Designing an antibody against a SUI1 domain-containing protein

The target, a SUI1 domain-containing protein from a Marinimicrobia bacterium, or possibly one domain of it: MEEIPNREQNLRIHLDRKVGGKVLTVIRGYRGTSERLKELGKYLRSSCSTGGSVKNNEILIQGNFREKVRDLLQTKGYQAKLSGG

The starting antibody variable domains: VH: DVQLQESGPSLVKPSQTLSLTCSVTGDSVDKNDPSWIRKFPGNRLEYMGYVSEDGSTFYNPSLKSRISITRDTSKNQYYLDLNSVTTEDTATYYCANKNGYYWGQGTLVTVSA VL: DIVLTQSPATLSVTPGNSVSLSCRASQSILVAVHWYQQKSHESPRLLIKYAILLFSGIPSRFSGSGSGTDFTLSINSVETEDFGMYFCQQNLGKFRTFGGGTKLEIK

Structure prediction before any mutation:
Amino acid sequence: MEEIPNREQNLRIHLDRKVGGKVLTVIRGYRGTSERLKELGKYLRSSCSTGGSVKNNEILIQGNFREKVRDLLQTKGYQAKLSGG
Amino acid sequence: DVQLQESGPSLVKPSQTLSLTCSVTGDSVDKNDPSWIRKFPGNRLEYMGYVSEDGSTFYNPSLKSRISITRDTSKNQYYLDLNSVTTEDTATYYCANKNGYYWGQGTLVTVSA
Amino acid sequence: DIVLTQSPATLSVTPGNSVSLSCRASQSILVAVHWYQQKSHESPRLLIKYAILLFSGIPSRFSGSGSGTDFTLSINSVETEDFGMYFCQQNLGKFRTFGGGTKLEIK
Repeated sequence: MEEIPNREQNLRIHLDRKVGGKVLTVIRGYRGTSERLKELGKYLRSSCSTGGSVKNNEILIQGNFREKVRDLLQTKGYQAKLSGG
Repeated sequence: DVQLQESGPSLVKPSQTLSLTCSVTGDSVDKNDPSWIRKFPGNRLEYMGYVSEDGSTFYNPSLKSRISITRDTSKNQYYLDLNSVTTEDTATYYCANKNGYYWGQGTLVTVSA
Repeated sequence: DIVLTQSPATLSVTPGNSVSLSCRASQSILVAVHWYQQKSHESPRLLIKYAILLFSGIPSRFSGSGSGTDFTLSINSVETEDFGMYFCQQNLGKFRTFGGGTKLEIK
């Protein structure tokens, strides 16, 4: 898959609520290589000082960081929207 | 918009507990988890902490378990208790929403014998 | 602990001139810096989030730049309403700290 510019990505940021009251911030809609997505995931985890993973072409961030993640993605030129609002 | 307002006593004696309330109103879907911040004489700001929506607390280590932040989500009220105060706890106390976009007007608390 | 050092402590300026305020972090904080303004008898007001993002309703004469350890708040053509205190705040992770502030005053 060819690399596309960040401004052409249309990312969606969801809050996924787990059993036991835990929450995950989930970034969906990425188009590109798995390697680039893993790099973005590492950046976001580091910026939030929390754990997470990259799975099924999605970035998972432990905790409720929906707005922070949206803003961080915007600083990198992505189009990113909060879902469910 | 989110609106925040601090309330509580303006004068507290040393060794007592300082207790303040943050009341939060507005239409924002992300109005949870307001933070407490204080401003000392001399314009120094100190972040104090917050309680998250899952009940977890995040406190400034310098407050060494003197601090307790609790909430009543049915009333949209958040409570700061600071135990064993001294005159060095004299400050203007603010609450602000989680992302720091909106701040309350602040309330001056003086700790004096 | 992440220490934020703001300089200068006081900056005197004639309205109409432009200024830059510095915030330096003791270690890299990526872009995790907010800038606040606080005028006498008022609450802090967010100007810039995450180093470069102008907050809604803030005049475009305010801008932010930097990443890593060195950050700058710029005010193009200072207006009389801009005098007051300016604070940077680091927002890496869950803990926050503030810089010591810069006082912007009339020359």

The site is largely helical, centred on target residues Ser46 and Ser47 and the stretch from Glu67 to Thr75, where charged side chains surround Leu72. Numbering runs sequentially along each chain, without an antibody numbering scheme. All structures and binding effects here are computed, and none has been measured.

What happens with light-chain Tyr50Phe/Leu53Glu?

Prediction: This design is expected to be a far weaker binder, so the starting antibody remains the working design. Light-chain Tyr50 lies against target Lys68, Asp71 and Leu72, and Leu53 against target Asp71 and Thr75. The variant cannot be placed reliably. Losing the tyrosine hydroxyl may hurt, as may putting an acid beside Asp71, but the effects cannot be separated.

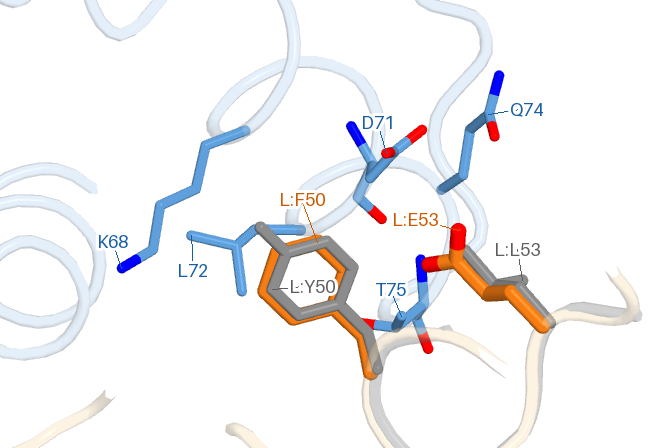
Light-chain Tyr50Phe/Leu53Glu is overlaid on the earlier pose near Lys68, Asp71 and Thr75, with old side chains gray, new ones orange and target residues blue. The close-ups each come from a single predicted structure, whose polar contacts are dashed; the text counts only contacts that most of the models share.

What about heavy-chain Asp54Gly with light-chain Gly93Lys?

Prediction: The pair is predicted to bind better and becomes the working design. Heavy-chain Asp54 only grazes target Gly21, and glycine has no lasting contact. Light-chain position 93 trades a backbone hydrogen bond with target Ser47 for a faint touch on Ser49, while the backbone of neighbouring Leu92 gains a hydrogen bond to that same Ser49. The rearrangement may help, though neither substitution can take sole credit.

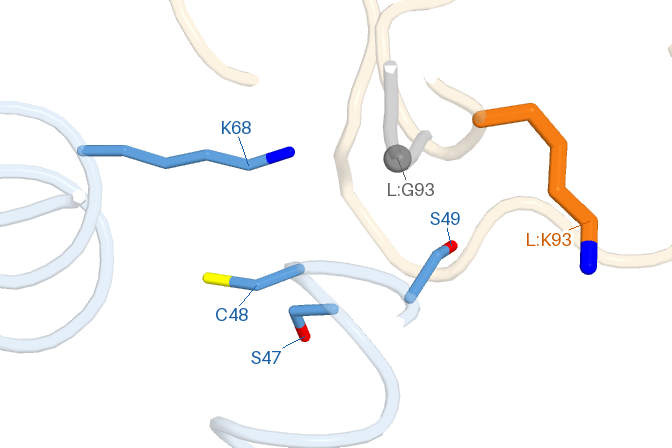
Light-chain Gly93Lys is shown with target Ser47, Cys48, Ser49 and Lys68.

How does light-chain Ala32Asn fare?

Prediction: A stronger binder is expected, and the substitution is carried forward. Alanine makes no stable contact, whereas asparagine hydrogen-bonds to target Lys68. An amide oxygen is a natural partner for a lysine, and this bond probably outweighs the one lost between heavy-chain Lys98 and the backbone of target Asn64.

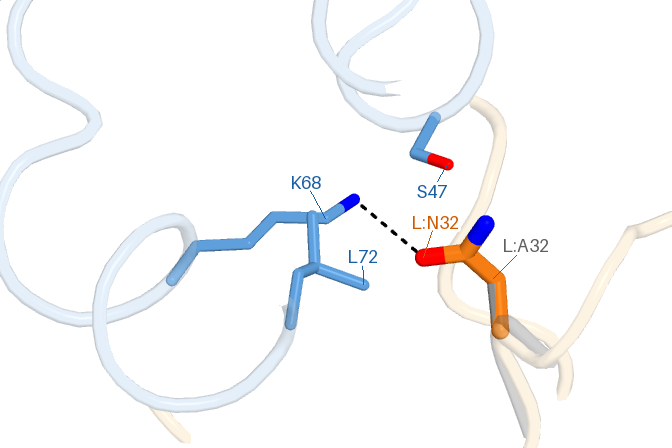
Light-chain Ala32Asn appears beside target Ser47, Lys68 and Leu72.

What does heavy-chain Lys98Leu do?

Prediction: Binding is predicted to stay about the same, and the working design keeps lysine. By now that lysine only brushes target Asn64, and leucine finds no steady partner. There seems to be little here to lose.

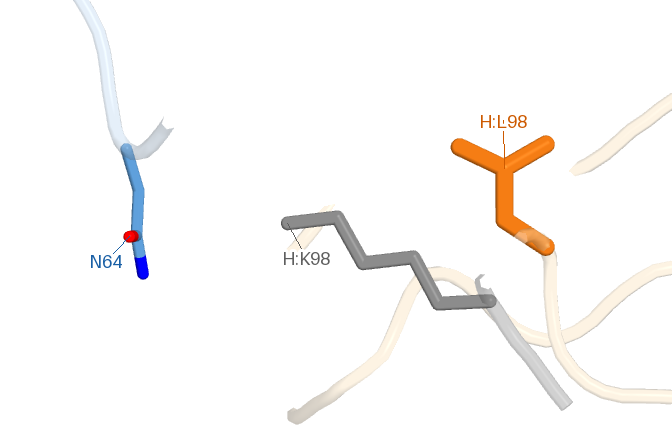
Heavy-chain Lys98Leu is drawn with target Asn64.

What follows from light-chain Asn32Ser/Tyr50Gly?

Prediction: This design is predicted to bind far worse and is set aside. It gives up both the amide that bonds to target Lys68 and the ring that covers Lys68, Asp71 and Leu72. Either loss could matter, and with no trustworthy pose the new contacts are unknown.

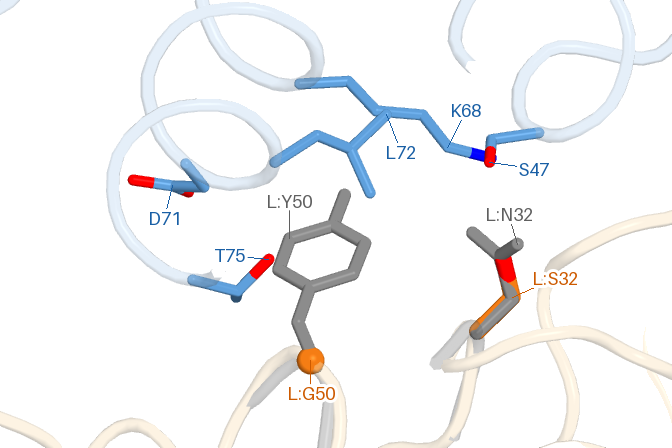
Light-chain Asn32Ser/Tyr50Gly is laid onto the earlier pose near target Ser47, Lys68, Asp71 and Leu72.

And heavy-chain Asn99Tyr?

Prediction: An about equally strong binder is expected, so asparagine stays. Its hydrogen bond to target Glu67 gives way to tyrosine resting against the same residue, apparently an even exchange of a polar contact for surface contact.

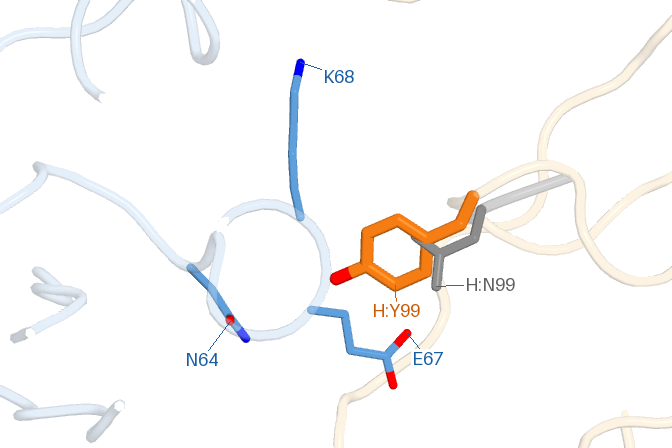
Heavy-chain Asn99Tyr is shown near target Asn64, Glu67 and Lys68.

Where does light-chain Leu92Tyr lead?

Prediction: It is predicted to bind worse, and leucine is retained. Both residues sit against target Ser47 and bond through their backbone to target Ser49, so the local contacts do not explain the result. Elsewhere, heavy-chain Asp30 comes close to target Glu67, and repulsion between these acids may contribute.

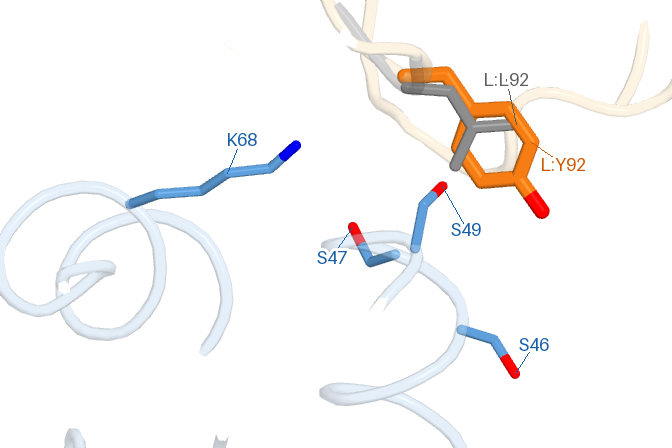
Light-chain Leu92Tyr appears with target Ser46, Ser47, Ser49 and Lys68.

What comes of heavy-chain Asn32Arg with light-chain Asn91Leu?

Prediction: This is expected to be a stronger binder, and both substitutions enter the working design. Heavy-chain position 32 has no steady target contact before or after. Light-chain position 91 keeps its hydrogen bond to target Lys68, which uses the antibody backbone and so needs no polar side chain. Light-chain Asn32 gains a bond to the backbone of target Ser47, while light-chain Lys49 stops pressing against target Asp71 but keeps their salt bridge. Leucine may help position the nearby light-chain Asn32, although neither substitution is tested alone.

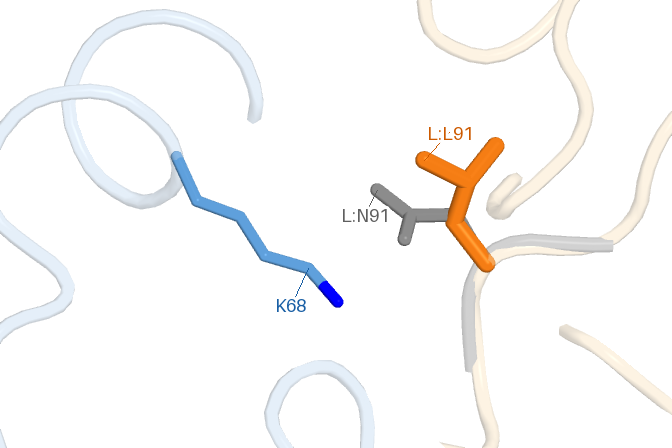
Light-chain Asn91Leu is drawn beside target Lys68.

How about light-chain Leu30Lys/Leu92Val?

Prediction: A far weaker binder is expected, and the pair is dropped. Light-chain Leu30 spreads across target Tyr43, Ser46 and Ser47, whereas lysine lies against Tyr43 and hydrogen-bonds to Ser46. Valine keeps the backbone bond to target Ser49 but no longer covers Ser47, and light-chain Asn32 also loses its bond there. New contacts, from heavy-chain Asn99 to target Glu67 and light-chain Val31 to target Thr75, apparently cannot repay the losses around Ser47.

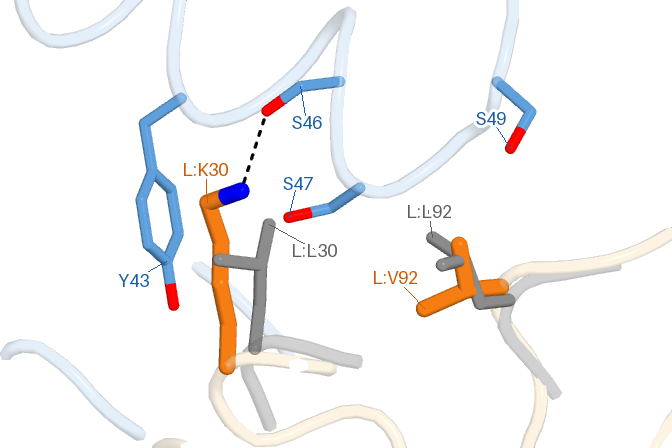
Light-chain Leu30Lys/Leu92Val is shown with target Tyr43, Ser46, Ser47 and Ser49.

What is the effect of heavy-chain Ser52Asn/Asn99Tyr?

Prediction: The design is predicted to bind about as well and is not adopted. Position 52 has no lasting contact with either side chain. Heavy-chain Asn99 now only skims target Glu67, and tyrosine leans on target Lys68 without evident benefit.

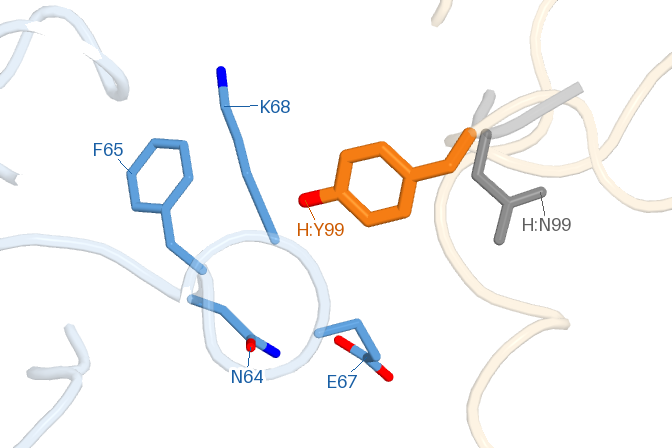
Heavy-chain Asn99Tyr appears near target Asn64, Phe65, Glu67 and Lys68.

What if heavy-chain Asn99Tyr comes with light-chain Leu54Arg?

Prediction: Little change in binding is expected, and the working design stands. Tyrosine again meets target Lys68. Neither leucine nor arginine at light-chain position 54 engages the target steadily, which may be why the added charge seems to count for little.

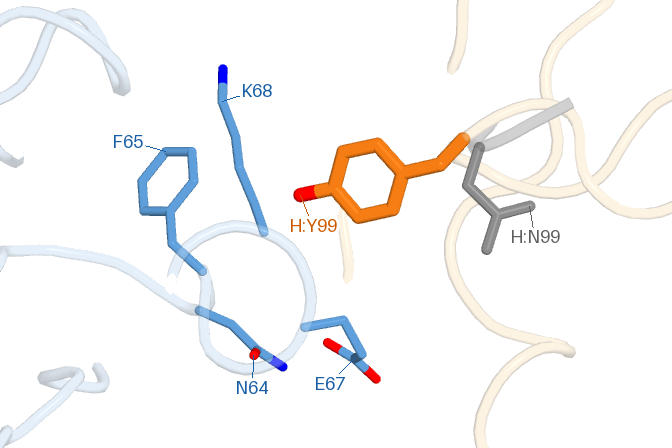
Target Asn64, Phe65, Glu67 and Lys68 are drawn with heavy-chain Asn99Tyr.

How does heavy-chain Asp33Ala/Asn99Glu compare?

Prediction: Predicted binding is much the same, and neither substitution is kept. Position 33 has no stable contact in either form, and glutamate gives up the faint touch of asparagine on target Glu67. The two acids could repel, but they appear to stay apart.

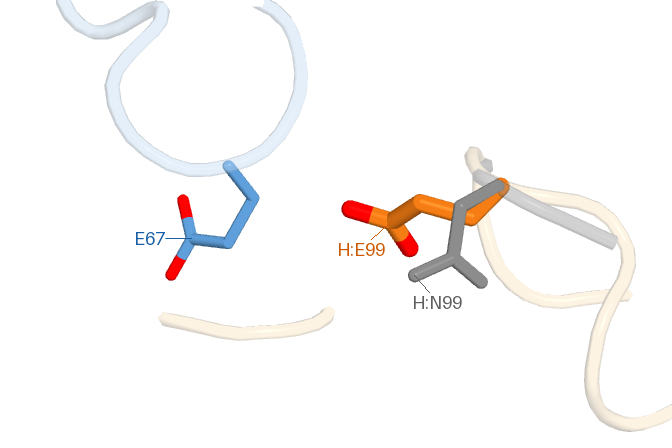
Heavy-chain Asn99Glu is shown with target Glu67.

What about heavy-chain Asn99Lys with light-chain Leu30Ser?

Prediction: The combination is predicted to bind worse and is left behind. Lysine lies against target Glu67 and forms a salt bridge with it. Serine hydrogen-bonds to target Ser47 but loses leucine's broad contact with Tyr43, Ser46 and Ser47. Light-chain Leu92 also exchanges its backbone bond to target Ser49 for simple packing. The light-chain losses seem to outweigh the new polar contacts.

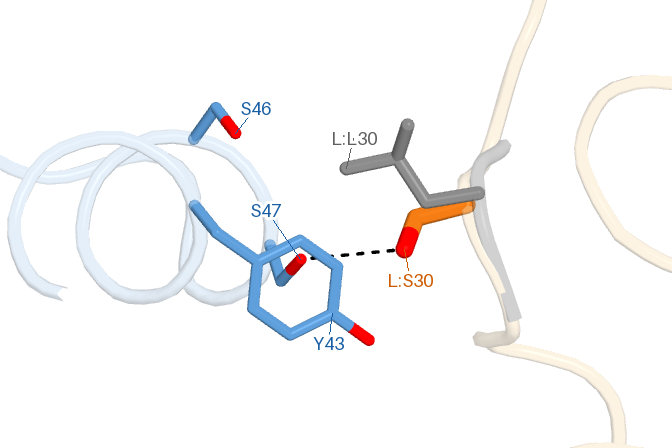
Light-chain Leu30Ser appears beside target Tyr43, Ser46 and Ser47.

And light-chain Leu30Ser by itself?

Prediction: It is expected to be a far weaker binder, so leucine remains. The small, polar serine scarcely reaches target Tyr43 and Ser47, which suggests that this patch needs nonpolar bulk to cover it. The milder loss in the previous design hints that heavy-chain Lys99 offers some compensation there.

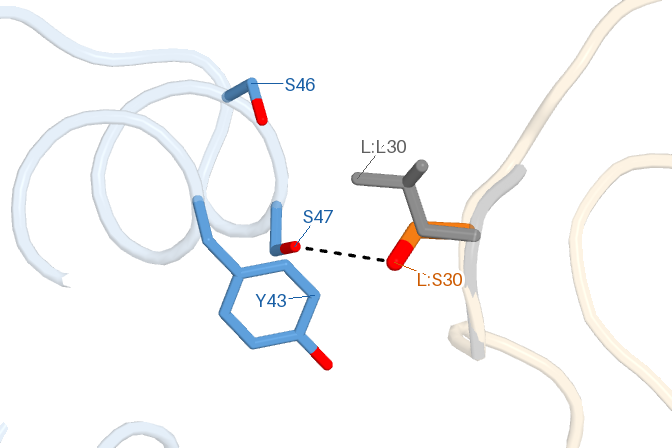
Target Tyr43, Ser46 and Ser47 are drawn with light-chain Leu30Ser.

What does light-chain Tyr50Asp/Leu53Ile bring?

Prediction: This design is predicted to bind far worse and is discarded. In the working design, light-chain Tyr50 covers target Lys68, Asp71 and Leu72, while Leu53 meets target Asp71, Gln74 and Thr75. No dependable pose emerges for the variant. Replacing a ring with an acid near Asp71 is a plausible cause, but isoleucine's different branching may also matter.

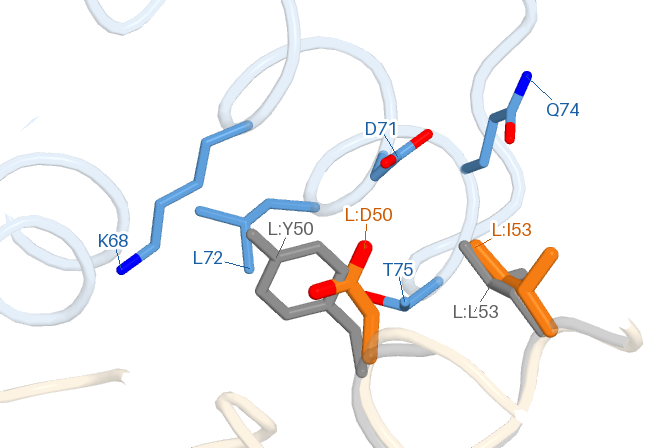
Light-chain Tyr50Asp/Leu53Ile is overlaid on the earlier pose near target Lys68, Asp71, Leu72, Gln74 and Thr75.

What happens with light-chain Asn32Ser alone?

Prediction: A much weaker binder is expected, and asparagine is kept. Its amide can both donate and accept hydrogen bonds, and here it links the backbone of target Ser47 with target Lys68. Serine makes only glancing contact with either. Like the original alanine, it is probably too short to bridge them.

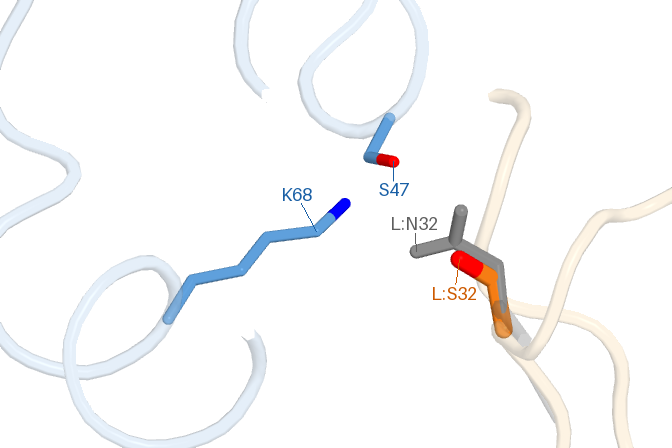
Light-chain Asn32Ser is shown with target Ser47 and Lys68.

How does heavy-chain Asn99Tyr fare alone in the present working design?

Prediction: It is predicted to bind about equally well and is not carried forward. Where asparagine hardly reaches target Glu67, tyrosine rests on both Glu67 and Lys68, and heavy-chain Tyr101 gains a hydrogen bond to target Asp71. The contacts do not explain why no gain follows.

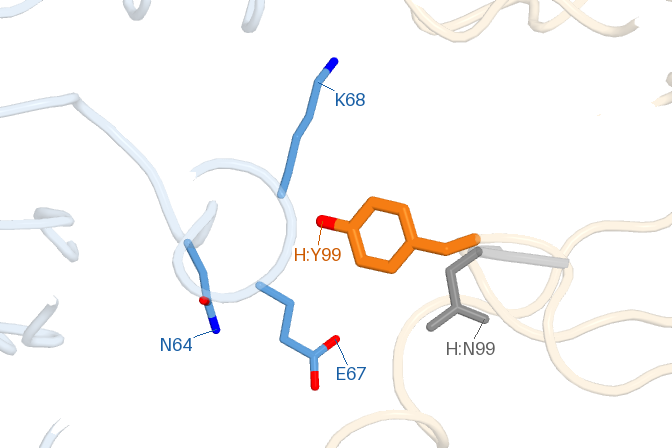
Heavy-chain Asn99Tyr appears with target Asn64, Glu67 and Lys68.

The best design overall combines heavy-chain Asn32Arg/Asp54Gly with light-chain Ala32Asn/Asn91Leu/Gly93Lys. It is predicted to bind far better than the starting antibody, through a confidently modelled interface.

Its sequence: VH: DVQLQESGPSLVKPSQTLSLTCSVTGDSVDKRDPSWIRKFPGNRLEYMGYVSEGGSTFYNPSLKSRISITRDTSKNQYYLDLNSVTTEDTATYYCANKNGYYWGQGTLVTVSA VL: DIVLTQSPATLSVTPGNSVSLSCRASQSILVNVHWYQQKSHESPRLLIKYAILLFSGIPSRFSGSGSGTDFTLSINSVETEDFGMYFCQQLLKKFRTFGGGTKLEIK

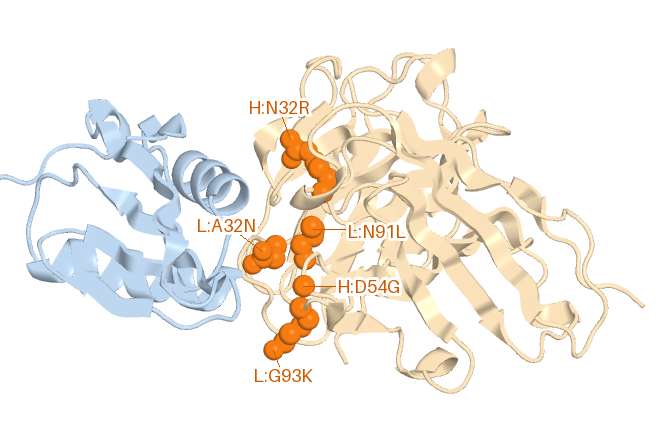
The whole final complex shows the target in pale blue, the antibody in pale orange and the side chains that differ from the start as orange spheres.

What, then, does this target want from a binder? The predictions favor an interface carried by the light chain. The clearest evidence supports nonpolar Leu30 across target Tyr43, Ser46 and Ser47, and the amide of Asn32 between target Ser47 and Lys68. Light-chain positions 91 and 92 offer backbone hydrogen bonds to target Lys68 and Ser49, with leucine preferred to tyrosine at 92.

Along the target helix from Lys68 to Thr75, the favored design keeps light-chain Tyr50 as an aromatic cover, Ile52 and Leu53 as aliphatic contacts, and Lys49 as a partner for target Asp71. Here the evidence is less direct, since Tyr50 and Leu53 change only in paired substitutions, and Lys49 and Ile52 are never varied.

The predictions argue against serine at light-chain position 30 or 32, against uncovering target Ser47 and, more tentatively, against placing acids near target Asp71. Varying heavy-chain positions 98 and 99 offers little expected gain, with lysine at 99 a possible exception.